# Editing an antibody against a DUF736 protein

The target was a DUF736 domain-containing protein from Pseudomonadota.

Target sequence: MSVIGMFTPTKEGGWSGTIRTLTIDAKLRFVPNDNRDSERAPAFKLYVGRSEIGAAWRERSGEKEYLSVRLDDPVLAAPLHAALFPTEGNREAHLVWRRWETT

Starting antibody Fv, with its heavy chain (HC) and light chain (LC) each numbered sequentially: VH: EVQLVQSGAEVKKPGASVKVSCKASGYTFTDYDMHWVRQAPGQGLEWIGYIRPRYNLATYRRKFQGRVTMTADTSTSTVYMELSSLRSEDTAVYYCARADHRHQDFDYWGQGTLVTVSS VL: DVQVTQSPSSLSASVGDRVTITCRSSQSVTDIFGKKFLSWYLHKPGKAPQLLIYEASKLESGVPDRFSGSGSGTDFTLTISSLQPEDFATYYCQQYTDDLWTFGQGTKVEIK

A model of the two together, with the target as the first chain:
């Protein structure tokens, strides 16, 4: 399990921060989605500059609330799936990624 | 209302190719991935691959790599699946199925397209 | 590749019976966030498959509550609490971890 980004809240109700991996280093914004047409629609759209590169959905695991995150870009062989976990008091959030477990 | 409408049944000889279309309506085409699943007579469901319509980029199950090509036309909200070098084992009903990015399950399916490969 | 195996391959039952179908995956389908990447489908001849259960236990909209799903790790169960005439069909589990979708071989539920 790896933290690949650190985020802080925005005044608009989203998140802003940096995603950093071996090949990715970008300022990423979670912008509230005003155009939700169903319960399946994302709560946030994700941007690098003016480019929409992903989306996020509200999730719950037990009592823990988090965002399920999907990032996609033409250079990715497959979409990147991650989770955004707010820390205590929602002052920060960590973007977390991990390969699937094998048993 | 979400609808996925597929092209009609096809009869092909071994060694030929088939191209099946799936026209989507009732939703934002580029917000959802499109999958292809087949069922041969007397067999279960078999996943083939999927396409990301926003980028016209596809991922295929290894078994089909090299024989299958998926494309998307955003101007017509249509995806295509082409299977080449057909064999009798490719006789099946082929379905397109929509998956959203959150659940990655198949909530809407096309009506199916029967492809028959016979000599 | 993650493999999924259903049991039984077929069963006979009467209207009103409790029916249980199991699905076993070759590796865990639960991510570190607790999300379970396993779904159940119903398929009748001449019709498209229908989603019943997603994320192992969540009921899809419009699906009767006699259907329920449970399980964790590698072992999952679909239960029909009181079988109805329209429930005679083939049922498939499906895993979708690591950008790979795999169906079980199916379980045919037939009238006794």

Every structure and every gain or loss described here was computed rather than measured.

## LC CDR3 and target W100

The first design made the edit LC T97Y, at a threonine that rested against target W100. The predicted effect was negative. The tyrosine still lay against W100, but elsewhere LC K35 lost its salt bridge to target E59, and HC D31 came near the like-charged target E52. The larger ring may have nudged the antibody out of position.

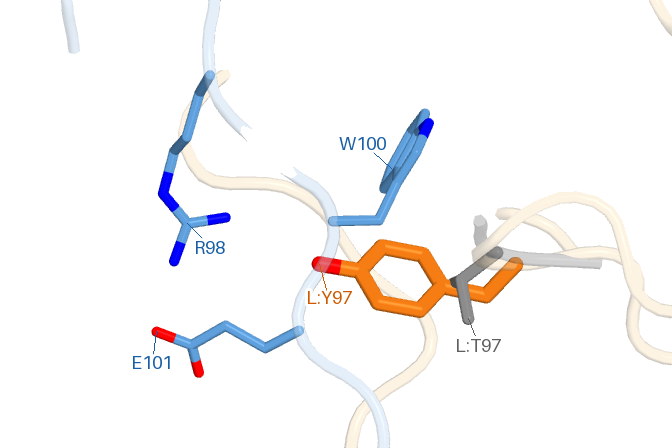
LC T97Y, with the old side chain in gray, the new one in orange, and target R98, W100 and E101 in blue. Here and below, any dashes link polar atoms that lie close in one sampled model; the description keeps to bonds found in a majority of the models.

## The charged residues of HC CDR2 and CDR3

The next design paired HC R52E with HC D107Y. In CDR2, R52 formed a salt bridge with target D72, touched P79 and hydrogen-bonded to the backbone of L76, while D107 in CDR3 had no consistent partner. The predicted effect was strongly negative, and the antibody could not be placed reliably on the target. A glutamate would probably repel target D72, although the two edits were not separated.

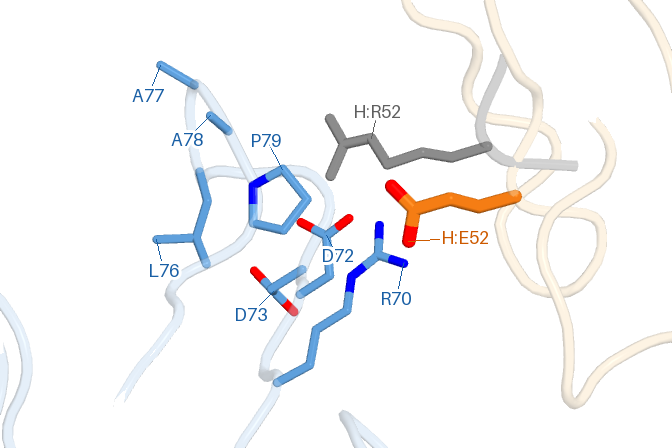
HC R52E beside target R70, D72, L76 and P79.

HC R52Y replaced the same arginine, this time alongside LC S28I, at a CDR1 serine that only grazed target E101 and T103. This pair had a large negative predicted effect and gave no dependable model of the complex. Tyrosine offers bulk but cannot form a salt bridge with target D72, which may account for part of the loss.

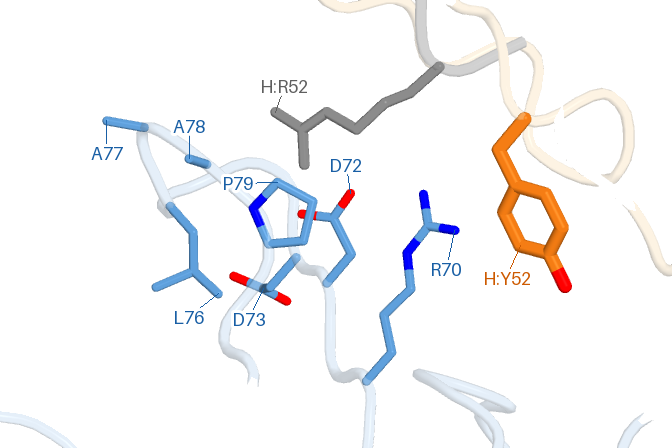
HC R52Y with target D72, D73 and the stretch from L76 to P79.

In CDR3, HC D100G removed an aspartate that formed a salt bridge with target R40. The predicted effect came out negative. Glycine made no lasting contact, and HC D31 again approached target E52. The missing charge pair was the likeliest cause, perhaps compounded by a floppier loop.

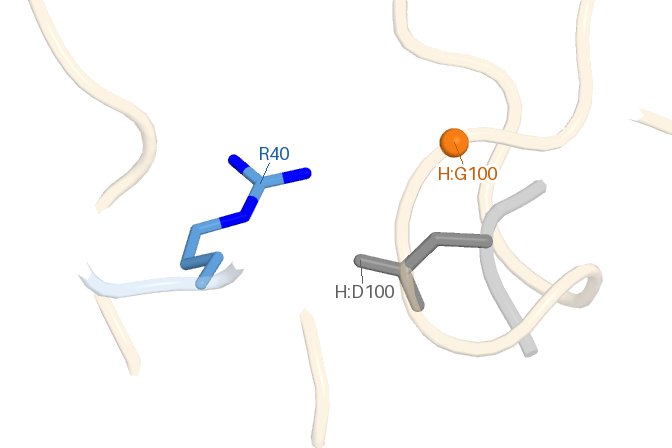
HC D100G next to target R40.

Another design combined HC R52K, L57R and R102Y. In the parent sequence, R52 paired with target D72, L57 leaned on target P74, and R102 lay against target W57 while pairing with E59. Together the edits had a negative predicted effect.

HC Y102 touched target W57 and hydrogen-bonded to E59 and S68, but the antibody shifted. HC K52 ended up near the positive target R70, HC R57 found no stable partner, HC D33 lost its salt bridge to R70, and HC Y55 left target D72 and D73. Lysine may have been unable to reproduce arginine's hydrogen bonds, though any of the edits could have contributed.

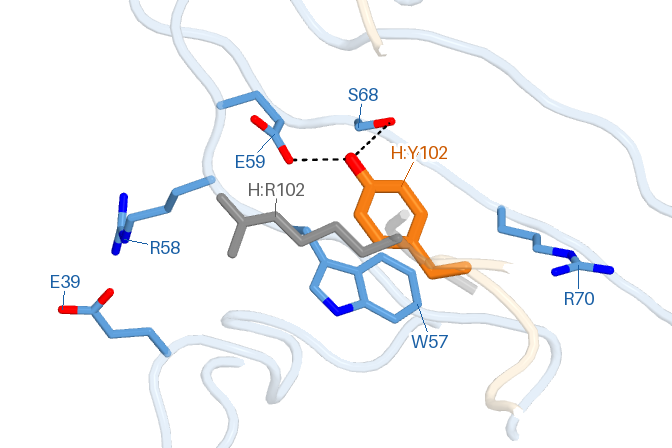
HC R102Y among target W57, E59 and S68.

HC R52M changed only the arginine that held target D72 and the L76 backbone. Its predicted effect was strongly negative, and the antibody's placement became uncertain. Methionine is long and flexible, but its side chain has no charge and donates no hydrogen bonds. Taken with the other substitutions here, this suggested that the site needed both the charge and the geometry of arginine's guanidinium group.

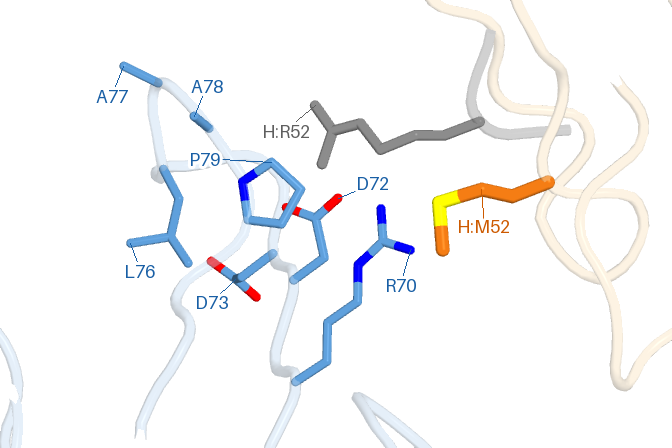
HC R52M near target D72, L76, A77 and P79.

## The target surface from R70 to H81

HC L57K and HC H101Y came next. L57 sat against target P74, and H101 only brushed target W57. The predicted effect was positive, and both edits entered the parent sequence.

HC K57 hydrogen-bonded to the backbone of target P74 and L76, and HC Y101 settled against target R70, P79 and H81. Lysine suits a loop with exposed carbonyl oxygens, while tyrosine offers a broad contact surface. Either could have supplied the gain, which came despite HC D31 drawing close to target E52.

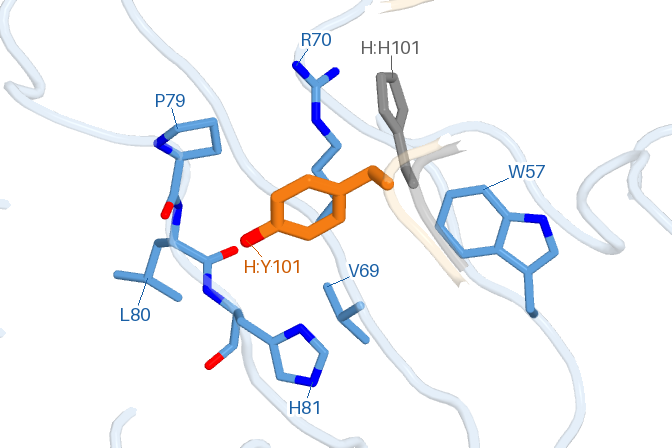
HC H101Y with target W57, R70, P79 and H81.

On this new parent sequence, HC Y55S shortened a CDR2 tyrosine that covered target D72, D73 and P74. The result was a large negative predicted effect. Serine kept no regular contact with the target. HC R52 also lost its hydrogen bonds to the backbone of target L76 and A77, left A78 and moved near the like-charged R70. The ring therefore seemed to help hold this loop where the arginine could reach it.

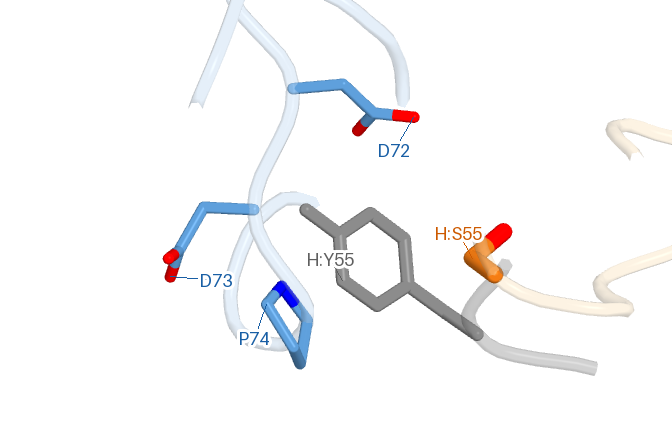
HC Y55S beside target D72, D73 and P74.

HC Y55R put a long, charged side chain in place of the same ring over target D72 to P74. Here too the predicted effect was strongly negative. The arginine did find partners, forming a salt bridge with target D73, touching I53 and hydrogen-bonding to the E52 backbone. Yet HC R52 again lost its hold on target L76, A77 and A78, and the new contacts apparently could not make up for that.

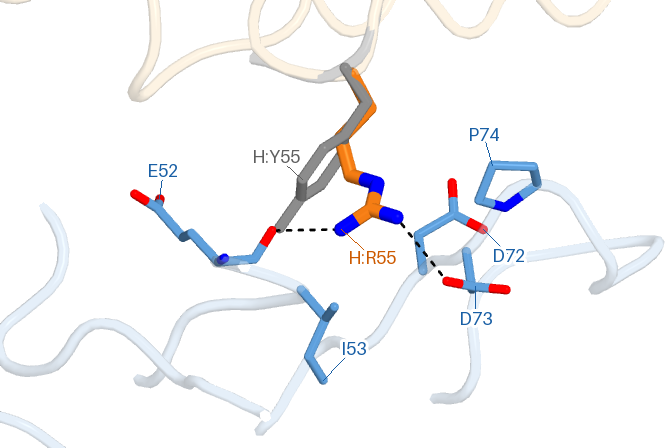
HC Y55R near target E52, I53 and D73, with the old binder laid onto the new pose.

The following design combined HC Y55R with HC D107Q and LC K35W. In the parent sequence, Y55 covered target D72 to P74, D107 now formed a salt bridge with target R40, and K35 formed one with target E59. The predicted effect was heavily negative, with no trustworthy arrangement of the complex. Y55R had been costly alone, so the price of removing the salt bridges remained unclear.

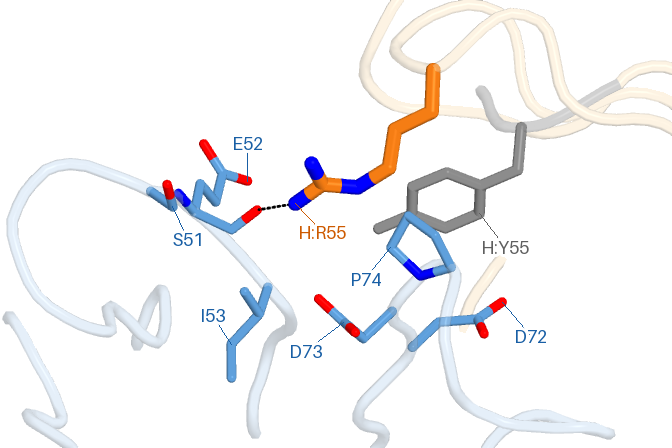
HC Y55R with target E52, I53, D72, D73 and P74.

## The CDR3 loops and their neighbors

One design made HC H103D, LC D31L and LC Y96L together. H103 hydrogen-bonded to target R40, and both LC residues lay against target W100. The combination had a negative predicted effect.

HC D103 formed a salt bridge with R40, and LC L96 stayed on W100. LC L31 instead touched target T103 and made a backbone-to-backbone hydrogen bond with E101. Other contacts came and went: LC Y54 reached R40, for example, while HC D107 no longer pressed against it and HC R102 lost its hydrogen bond to the target R58 backbone. These trades pointed to no single cause.

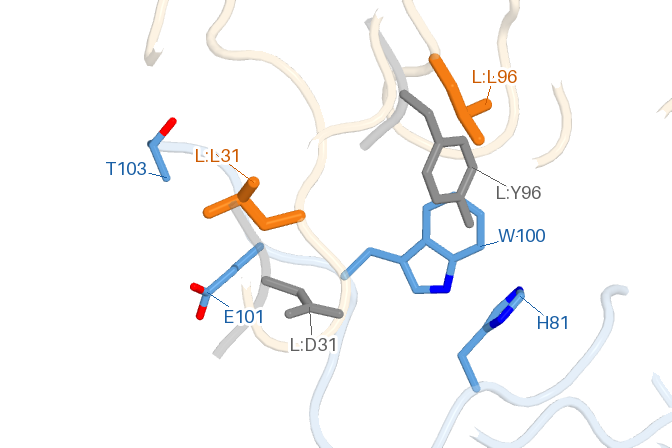
LC D31L and LC Y96L around target W100, E101 and T103.

Next came HC D100E, HC Y101D and LC D99L. D100 paired with target R40, Y101 rested on target R70, P79 and H81, and D99 skimmed target A78. Their joint predicted effect was negative. HC E100 still touched R40 but lost the salt bridge, HC D101 met target W57 and paired with R70, and LC L99 sat against A78. As with D100G, the broken salt bridge may have mattered, since glutamate's extra carbon can put the same charge in a less useful place. The other edits could also have been responsible.

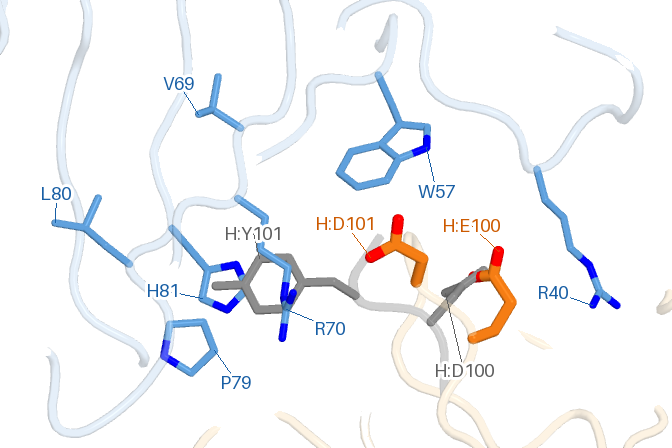
HC Y101D and HC D100E with target R40, W57, R70 and P79.

A further design brought together HC R54K, HC A99E and LC Y96F. R54, in CDR2, made only glancing contact with target E52, A99 had no regular partner, and Y96 lay against target W100. The predicted effect proved positive, and all three edits joined the parent sequence.

HC K54 hydrogen-bonded to the E52 backbone, HC E99 made no sustained contact, and LC F96 remained on W100. Nearby, LC D31 and F33 gained contact with target R98, while LC I32 moved from R98 to R99. HC D31 lost a salt bridge to target K45, and HC R52 fitted less closely against target D72. The new hydrogen bond or the resettled LC CDR1 may have helped, but no edit could be credited alone.

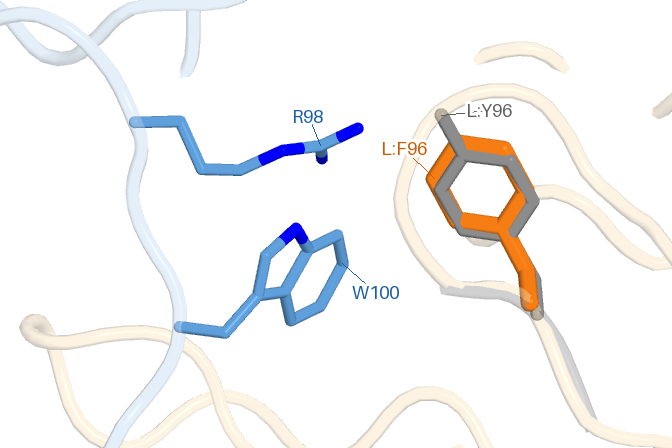
LC Y96F beside target R98 and W100.

HC Y101N replaced a tyrosine that, in the updated parent sequence, lay against target W57 and R70. This edit had a positive predicted effect and was carried forward. Asparagine touched the same residues, so the contacts did not explain the gain. A smaller, neutral polar side chain may simply have fitted more easily.

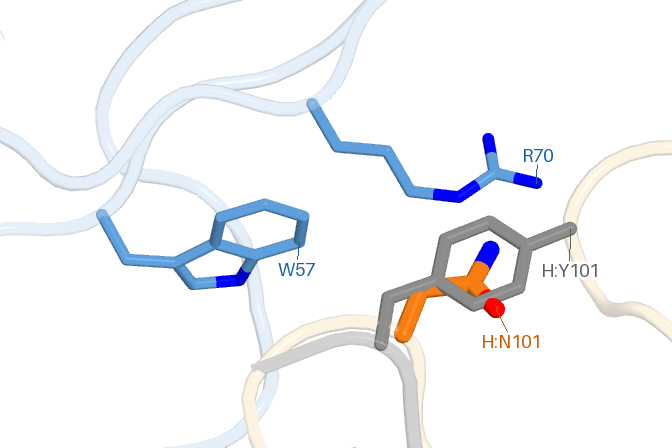
HC Y101N with target W57 and R70.

## Around target P74, R40 and E59

HC K57H and HC D100L were then tried together. K57 hydrogen-bonded to the backbone of target P74 and L76, and D100 held its salt bridge with target R40. The predicted effect was strongly negative, and no reliable binding geometry emerged. Histidine lacks lysine's reach and leucine cannot pair with arginine's charge, so either edit or both may have been at fault.

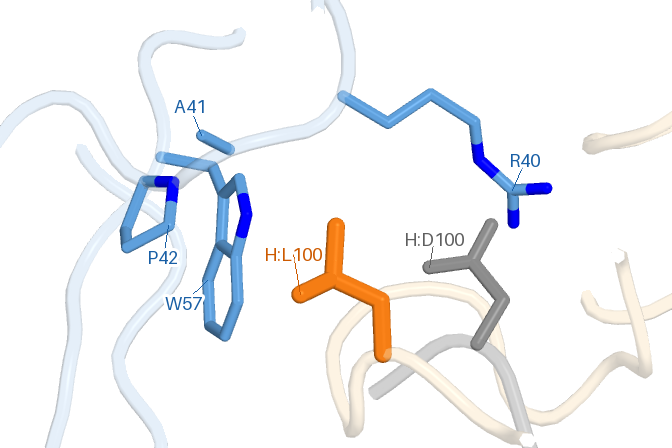
HC D100L near target R40, A41, P42 and W57.

HC Y55K was paired with LC K35H. Y55 covered target D72 to P74 and hydrogen-bonded to the D72 backbone, while K35 paired with target E59. A large negative predicted effect followed, leaving the antibody's position unresolved. This was consistent with the other replacements of Y55, although removing the charge opposite E59 may have added to the loss.

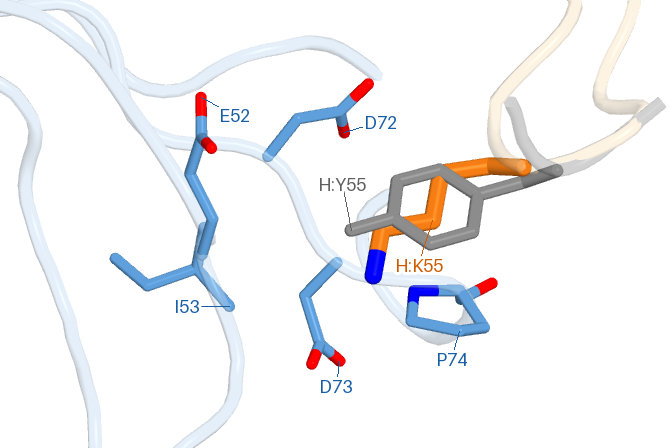
HC Y55K near target D72, D73 and P74, with the variant laid onto the parent sequence's pose.

## The whole interface

The best design carried HC R54K, L57K, A99E and H101N, plus LC Y96F. Relative to the start, the predicted effect was strongly positive, and the interface was modelled with confidence.

Final sequence: VH: EVQLVQSGAEVKKPGASVKVSCKASGYTFTDYDMHWVRQAPGQGLEWIGYIRPKYNKATYRRKFQGRVTMTADTSTSTVYMELSSLRSEDTAVYYCAREDNRHQDFDYWGQGTLVTVSS VL: DVQVTQSPSSLSASVGDRVTITCRSSQSVTDIFGKKFLSWYLHKPGKAPQLLIYEASKLESGVPDRFSGSGSGTDFTLTISSLQPEDFATYYCQQFTDDLWTFGQGTKVEIK

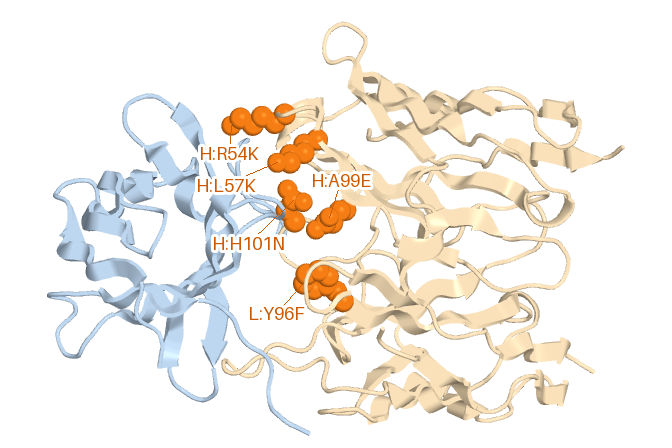
The final complex, with the target in pale blue, the binder in pale orange, and side chains that differ from the start as orange spheres.

The predictions most clearly favored a close fit between HC CDR2 and the target stretch from D72 to P79. That meant arginine at HC 52, to pair with D72 and bond to the loop backbone, and tyrosine at HC 55, to cover D72 to P74. Lysines at HC 54 and 57 added hydrogen bonds to the target backbone, though each arrived with other edits.

In HC CDR3, the predictions favored aspartate at 100 opposite target R40, and the compact, neutral asparagine over tyrosine at 101. The best design also kept HC D33 paired with target R70, and HC R102 and LC K35 with target E59. Aromatic rings covered the nonpolar surfaces, with LC F33 on target Y66, A83, F85 and V96, and LC F37 and F96 on target W100.

The models argued against replacing HC R52 or Y55, giving up the HC D100 salt bridge, or putting a bulky tyrosine at LC 97. They also warned against judging an edit by a new salt bridge alone, since several designs gained one and still fell behind the parent sequence as established contacts gave way.